# Antibody contacts on a Propionispora CBS domain-containing protein

A helix-borne glutamate was the most distinctive residue of this site, meeting a run of backbone groups in the starting antibody's CDR-H2 loop. It belonged to a CBS domain-containing protein from Propionispora, possibly represented here by a single domain.

Target sequence: MAVKKIMTSERVYTTVSVQRAERIAEECGVGLVLVEAEVKSGNKYMNDFEVAGPVGNVEKFLVRLKDVEVL

Starting antibody Fv: VH: EVQLVESGGDLVKPGGSLKLSCAASRFKFSSYYMSWVRQTPDKRLEWVATIGFSGISKYYPDSVKGRFTISRDNAKNTLYLQMSSLRSEDTAMYYCARIEYFYLGYWGQGTSVTVSS VL: DVVMTQTPLSLPVSLGDQASISCRSSQSLLYTNGESFLHWYLQKPGQSPKVLMYKASNRASGVSDRFSGSGSGTDFTLKISRVEAEDLGVYFCSQNLFYSLTFGAGTKLELK

Structure prediction before any mutation:
């Protein structure tokens, strides 16, 4: 049974590398855009992404991203 | 002034192989997903492949899956399309394109592939 | 796959006419932020396609304000207020879900 999916787009800042974020995005079934790489935020460098896809998939992506983030 | 220049198109026989290249310049190549799109003789546009920033993620429609491989070399700023088991329906102008916020913001001039007996 | 249906396939006009091109998608392209991820490309004779409009109603850089896009969800329209010679060519609508792109069949805008 095909279920209509609600699509969302979110902006996310993360310490996760571009390569690792790309892998997570593929596994979660979301689209990913790199808005800006290695933006300084305090004493850390952050990647600025836009992520788009079905709401559930974007939520999974954000959770997976946070799980691998270095504090 | 984003620049994308495709090359490697040729006349090949069915069952043959061909590798296309796209030279990218005047932007940070490694920061973008890239796509190949082809235009068939009837002028329809058909997506062929997409590749992620580092080349880990690759996407294909069923019509080319298993026969075509997209790849990239970020040190050389070059995108590739390896085509094998070519069929007459693969005859087209092949464009490389840079993805912008989920649309194709810049396209090259194209390289022509003809698959004919 | 998301099927994109354009009408008409051929649109003969006189210079100065208003033109209207429709695109319908087989599923909604509407995002929770109210934007629809439907894009328009123009391929002028002898050239490669070039982005014209993105996210339904936003003009790409350098595109005349004679072009306007409207619609949401599944039904979209591109309008040209006064057709000029440089507007002739083939117009394609498109969507990109998860980097899986589909295109409409194209609408050829041509002189009568």
């Amino acid at each position: 049974m095909a279920v209509k999916k609600i699509m969302t787009s979110e902006r996310v800042y993360t310490t996760v590398s571009v390569q690792r974020a790309e892998r997570i995005a593929e596994e979660c079934g979301v689209g990913l855009v790199l808005v800006e790489a290695e933006v300084k935020s305090g004493n850390k460098y952050m990647n600025d992404f836009e992520v788009a896809g079905p709401v559930g998939n974007v939520e999974k992506f954000l959770v997976r991203l946070k799980d691998v983030e270095v504090l | 002034e984003v620049q994308l220049v495709e090359s490697g198109g040729d006349l090949v026989k069915p069952g043959g192989s061909l590798k296309l290249s796209c030279a990218a310049s005047r932007f940070k190549f490694s920061s973008y997903y890239m796509s190949w799109v082809r235009q068939t003789p009837d002028k329809r546009l058909e997506w062929v492949a997409t590749i992620g920033f580092s080349g880990i993620s690759k996407y294909y429609p069923d019509s080319v899956k298993g026969r075509f491989t997209i790849s990239r070399d970020n040190a050389k700023n070059t995108l590739y399309l390896q085509m094998s088991s070519l069929r007459s329906e693969d005859t087209a102008m092949y464009y490389c394109a840079r993805i912008e916020y989920f649309y194709l913001g810049y396209w090259g001039q194209g390289t022509s592939v003809t698959v004919s007996s | 796959d998301v099927v994109m249906t354009q009408t008409p396939l051929s649109l003969p006009v006189s210079l100065g006419d208003q033109a209207s091109i429709s695109c319908r998608s087989s599923q909604s392209l509407l995002y929770t932020n109210g934007e629809s991820f439907l894009h328009w490309y123009l391929q002028k004779p002898g050239q490669s396609p070039k982005v014209l409009m993105y996210k339904a109603s936003n003009r790409a850089s350098g595109v005349s304000d004679r072009f306007s896009g409207s619609g949401s969800g599944t039904d979209f329209t591109l309008k040209i207020s006064r057709v000029e010679a440089e507007d002739l060519g083939v117009y394609f609508c498109s969507q990109n879900l998860f980097y899986s792109l589909t295109f409409g069949a194209g609408t050829k805008l041509e002189l009568k």

All structures and binding outcomes here were computed, not measured. Numbering is sequential along each chain. Antibody residues carry VH or VL, and unprefixed residues, such as that glutamate, Glu22, are the target's. Each mutant was built on and compared with the baseline, the best design up to that point.

## 1. VH Y101R

The modeled complex suggested that VH Y101R tightened binding, and it became the baseline. In CDR-H3, the tyrosine had rested against Val33. Arginine lay against Val35 and formed a salt bridge with Glu50. Pairing with that carboxylate probably outweighed both the nearby positive charge of Arg11 and the loss of the VH Ser57 hydrogen bond to Glu26.

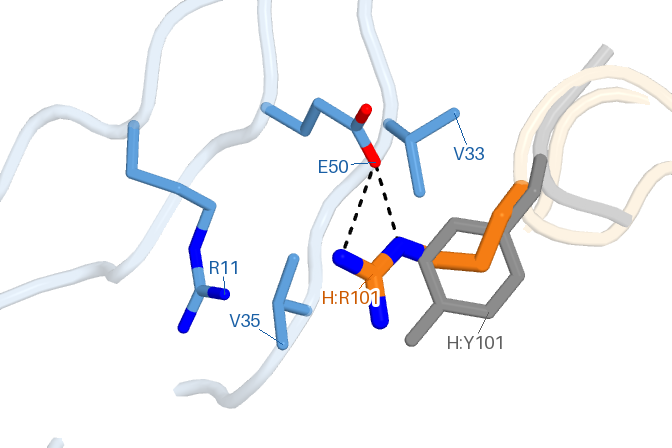
VH Y101R beside Arg11, Val33, Val35 and Glu50, with the old side chain gray, the new one orange and target residues blue. Throughout, dashed lines are the polar contacts of just the one model drawn; some don't hold up in repeat predictions, and the text doesn't count them.

## 2. VH S54R/VL F98Y

VH S54R/VL F98Y brought a large loss in predicted affinity. VH Ser54 had hydrogen-bonded to Glu22, while VL Phe98 in CDR-L3 had covered Gly29, Val30 and Gly31. The mutant could not be placed reliably on the target, so neither the bulky arginine nor the added hydroxyl could be singled out.

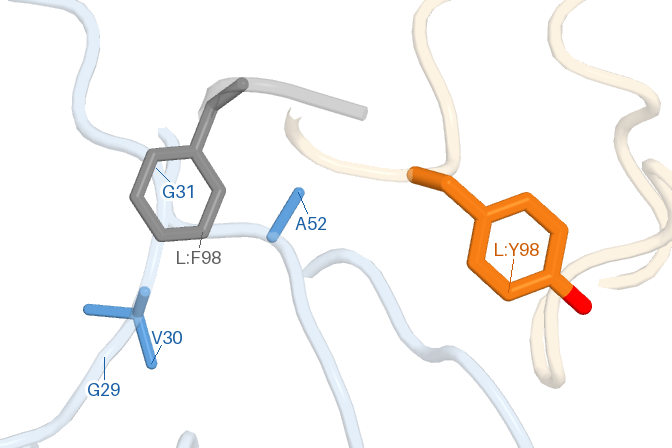
VL F98Y, overlaid on the earlier design's pose, with Gly29, Val30, Gly31 and Ala52.

## 3. VH F102S

With VH F102S, the binder's predicted hold loosened sharply. This CDR-H3 ring had spanned Gly31, Leu32, Val33, Glu50 and Ala52, a largely nonpolar strand surface. Serine gave no trustworthy binding arrangement, presumably because a small polar group could not cover that patch.

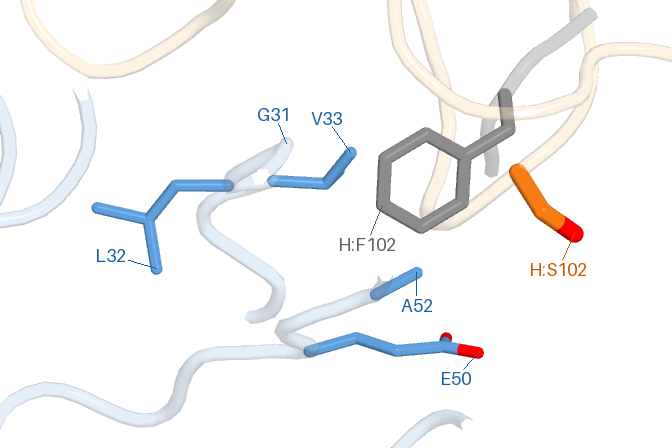
VH F102S with Gly31, Leu32, Val33, Glu50 and Ala52.

## 4. VH Y33H

The VH Y33H mutant was predicted to bind far less strongly than the baseline. The CDR-H1 tyrosine had leaned on Leu32, which histidine only grazed. VH Phe53 also lost Phe49, and VL Phe98 lost Val30. The smaller, more polar ring seemed a poorer partner for leucine and may have unsettled neighboring aromatics.

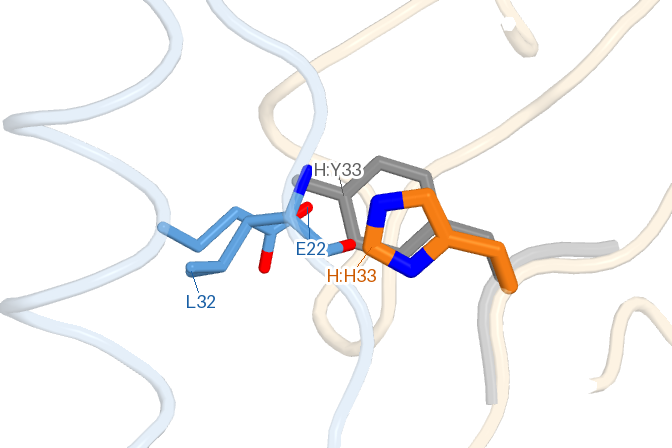
VH Y33H with Glu22 and Leu32.

## 5. VH S54A

VH S54A made a stronger predicted hit and was carried forward. Alanine gave up serine's side-chain hydrogen bond to Glu22, kept the backbone one and settled against Gln19. The hydroxyl was apparently dispensable, and a methyl group may have fitted better against the helix.

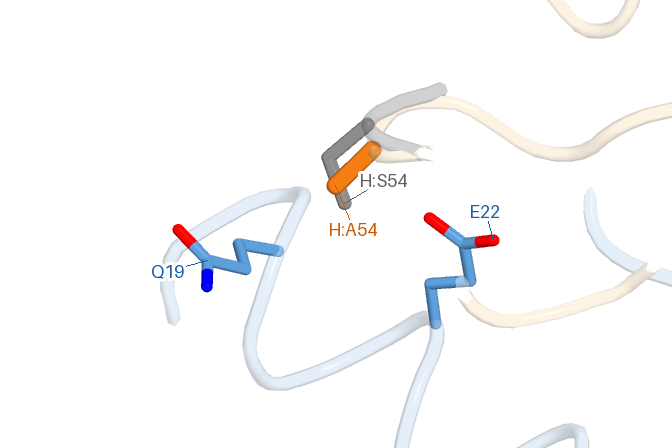
VH S54A with Gln19 and Glu22.

## 6. VH R101H

Modeling suggested that VH R101H left binding about the same, so arginine stayed. Histidine kept the Val35 contact, traded the Glu50 salt bridge for a hydrogen bond and avoided the like-charge approach to Arg11. A polar partner for Glu50 thus seemed sufficient without a full charge.

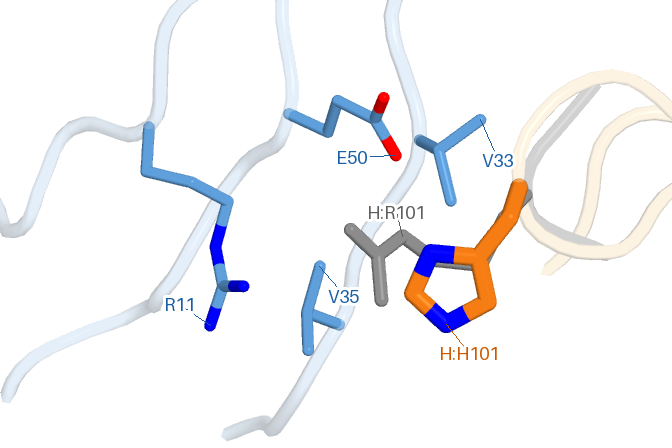
VH R101H with Arg11, Val33, Val35 and Glu50.

## 7. VL L97F

VL L97F gave parity in predicted affinity and was not kept. The CDR-L3 leucine had only brushed Met7, whereas phenylalanine lay against it. Although aromatic rings often pair well with methionine, this extra contact brought no evident benefit.

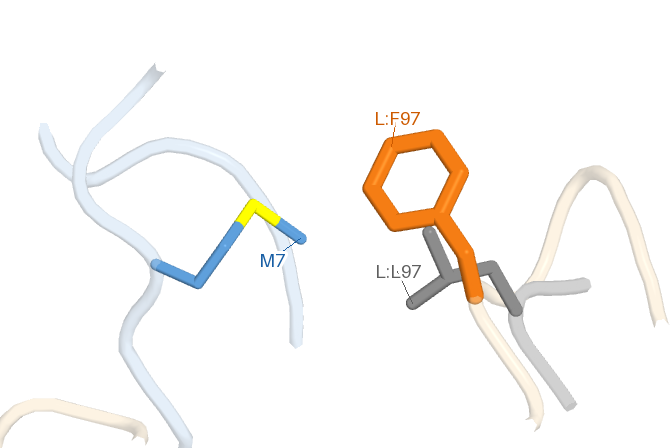
VL L97F with Met7.

## 8. VL F37T

With VL F37T, the modeled hold was essentially unchanged, and the baseline stood. The CDR-L1 phenylalanine had touched Ser9 and Ala52, while threonine made no lasting contact with the target. This ring therefore appeared to contribute little.

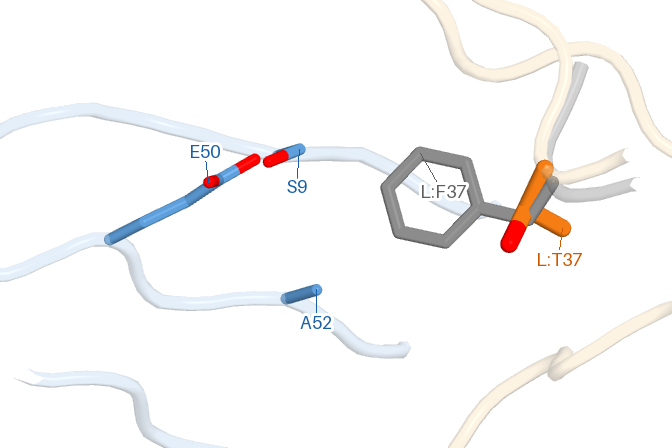
VL F37T with Ser9, Glu50 and Ala52.

## 9. VL T32A

The VL T32A mutant was expected to bind about as strongly as the baseline and was set aside. In CDR-L1, alanine replaced threonine's hydrogen bond to Thr8 with simple contact but preserved the backbone-to-backbone bond with Met7. Contact with Ser9 passed from VL Tyr31 to VL Asn33. Again, a hydroxyl looked expendable where a backbone bond survived.

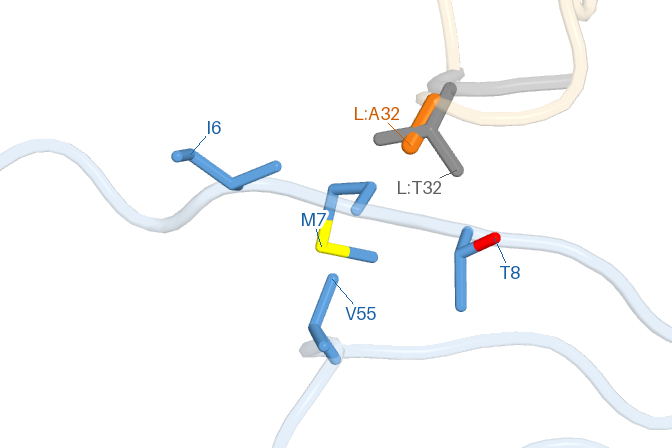
VL T32A with Ile6, Met7, Thr8 and Val55.

## 10. VH S57Y/R101K

VH S57Y/R101K made a much weaker predicted hit. VH Ser57 had hydrogen-bonded to Glu26 and, through its backbone, to Glu22, while VH Arg101 had paired with Glu50. No dependable complex emerged. Tyrosine may have crowded the helix, but the shorter lysine could also have contributed.

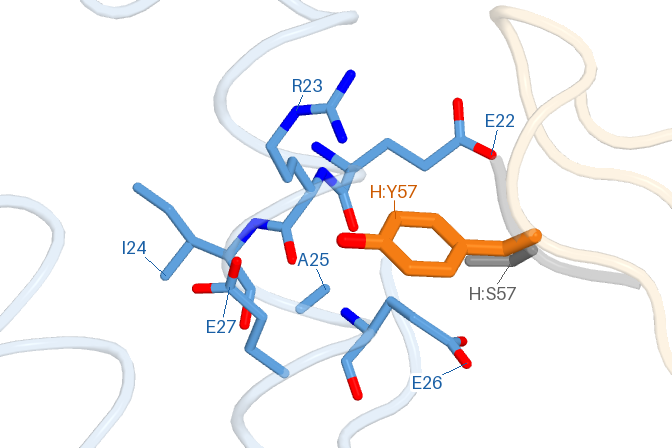
VH S57Y, overlaid on the earlier design's pose, with Glu22, Arg23, Ile24, Ala25, Glu26 and Glu27.

## 11. VH F53G

The model indicated that VH F53G greatly loosened binding. This CDR-H2 ring had nestled between helix and strands, against Val18, Glu22, Leu32, Leu34 and Phe49. Glycine retained only the backbone bond to Glu22. A new bond from VH Tyr33 to the Leu32 backbone apparently could not offset the vacated hydrophobic pocket.

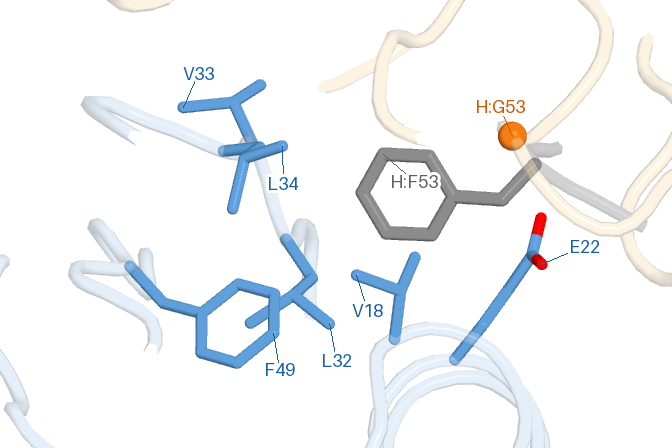
VH F53G with Val18, Glu22, Leu32, Val33, Leu34 and Phe49.

## 12. VH S57K/VL F98S

VH S57K/VL F98S caused a steep fall in predicted affinity. Lysine lay along Glu26 and bonded to the Val30 backbone, but lacked serine's hydrogen bonds to Glu22 and Glu26. VL Ser98 abandoned the Gly29–Gly31 stretch and merely skimmed Met7. Contacts with Leu32, Phe49 and Gln19 disappeared elsewhere. Either mutation could have caused this broad disruption.

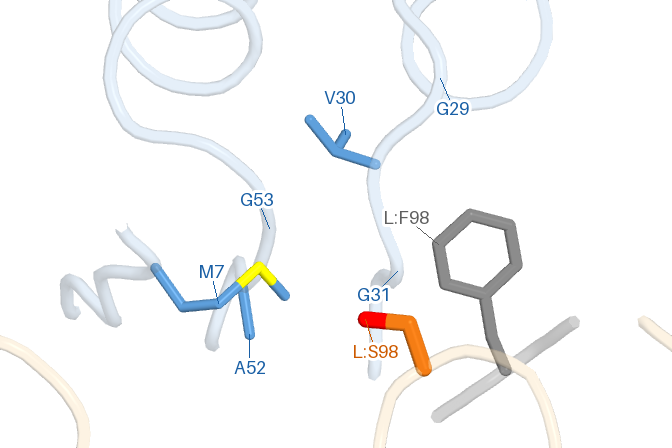
VL F98S with Met7, Gly29, Val30, Gly31, Ala52 and Gly53.

## 13. VH I56L

With VH I56L, the computed hold stayed much the same, and isoleucine was retained. Leucine kept the backbone bond to Glu22 and the contacts with Glu22 and Arg23, exchanging Glu26 for Gln19. VH Gly55 and VH Ser57 gained hydrogen bonds to Glu22, without evident benefit. Either aliphatic shape seemed to suit this helix face.

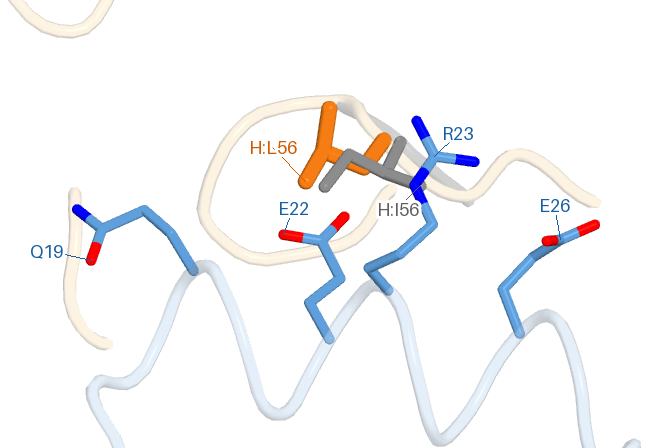
VH I56L with Gln19, Glu22, Arg23 and Glu26.

## 14. VH F102V/VL F98L

The VH F102V/VL F98L mutant was predicted to bind much less strongly. Valine lost the ring's strand contacts, leucine reached only Val30, and VH Arg101 shifted from Val35 to Val33. Both replacements were hydrophobic, suggesting that size or flatness mattered at one or both positions.

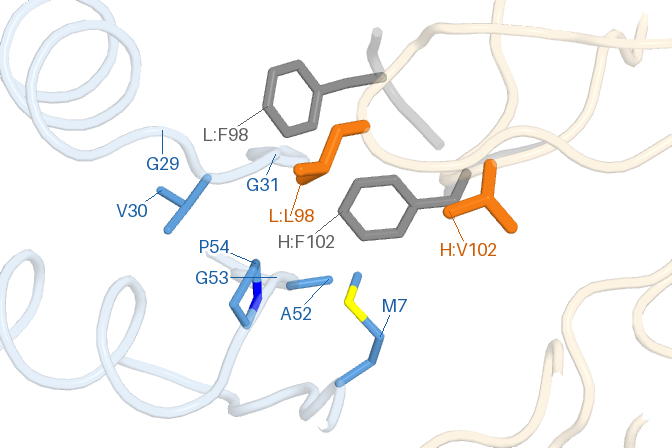
VH F102V/VL F98L with Met7, Gly29, Val30, Gly31, Ala52, Gly53 and Pro54.

## 15. VH S31N/VL N96S

VH S31N/VL N96S produced a stronger predicted hit and became the baseline. In CDR-H1, asparagine rested against Leu34, which serine had scarcely reached. Neither residue at VL position 96 engaged the target consistently, although VL Phe98 gained contact with Met7. Fuller Leu34 coverage or a subtle CDR-L3 adjustment might explain the gain, but neither mutation was tested alone.

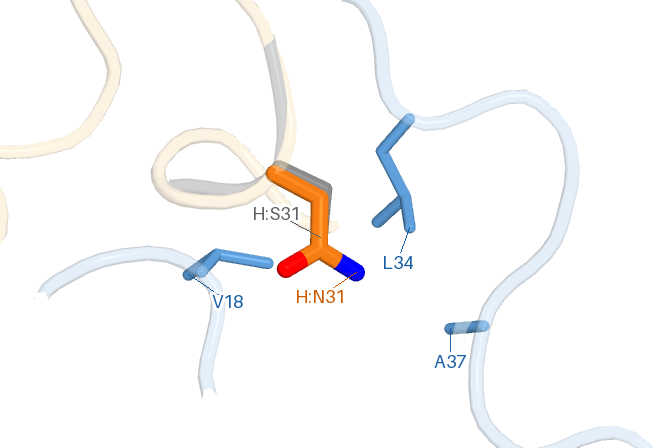
VH S31N with Val18, Leu34 and Ala37.

## 16. VH E100M

The modeled complex suggested that VH E100M made little difference to binding, and it was not adopted. Glutamate and methionine in CDR-H3 both made only glancing contact with Val33, and VL Phe98 lost Met7. This position probably lay too far from the target for its charge to matter much.

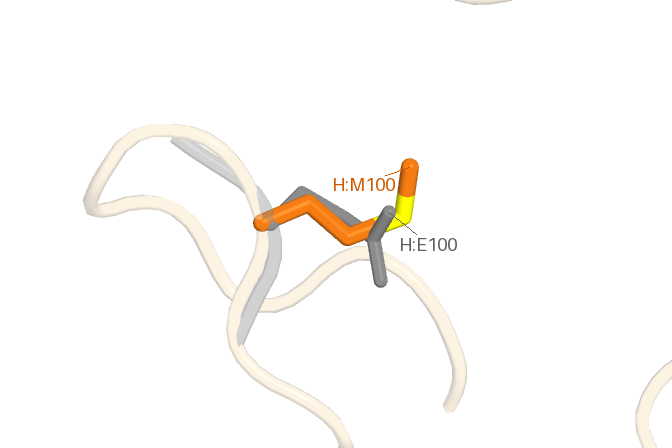
VH E100M, with no target residue near enough to be drawn.

## The final design and what the target wanted

The best design combined VH S31N/S54A/Y101R with VL N96S. Its interface was modeled with confidence, and its predicted binding was far better than the starting antibody's.

Final sequence: VH: EVQLVESGGDLVKPGGSLKLSCAASRFKFSNYYMSWVRQTPDKRLEWVATIGFAGISKYYPDSVKGRFTISRDNAKNTLYLQMSSLRSEDTAMYYCARIERFYLGYWGQGTSVTVSS VL: DVVMTQTPLSLPVSLGDQASISCRSSQSLLYTNGESFLHWYLQKPGQSPKVLMYKASNRASGVSDRFSGSGSGTDFTLKISRVEAEDLGVYFCSQSLFYSLTFGAGTKLELK

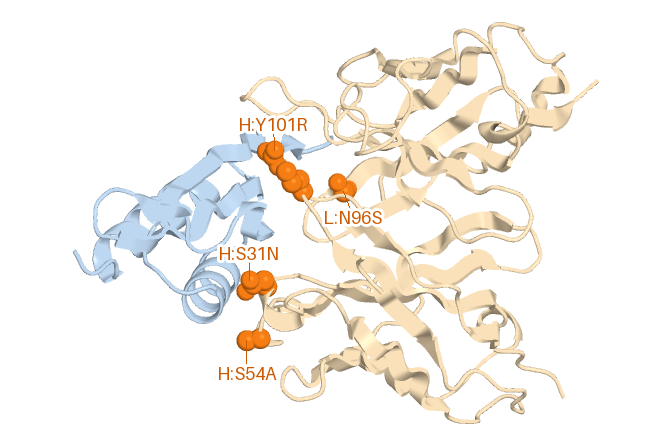
The whole final complex, with the target pale blue, the binder pale orange and side chains differing from the start as orange spheres.

The predictions favored large aromatics over the nonpolar strand surface: VH Phe53 in the pocket by Leu32 and Leu34, VH Tyr33 against Leu32, and VH Phe102 across Gly31–Val33 and Ala52. VL Phe98 over Gly29–Gly31 also looked worth keeping, although it was only changed alongside other residues.

Along the helix, they favored CDR-H2 backbone bonds to Glu22, with alanine at VH 54, isoleucine or leucine at VH 56, and serine retained at VH 57. Glu50 was best served by a polar partner at VH 101, either arginine or histidine. VH Asn31 and VL Ser96 were supported only as a pair, while VL 32, 37 and 97 and VH 100 tolerated the substitutions tried.

Above all, the predictions argued against shrinking the central aromatics. Bulky residues at VH 54 or 57 also deserved caution, though that evidence came only from double mutants.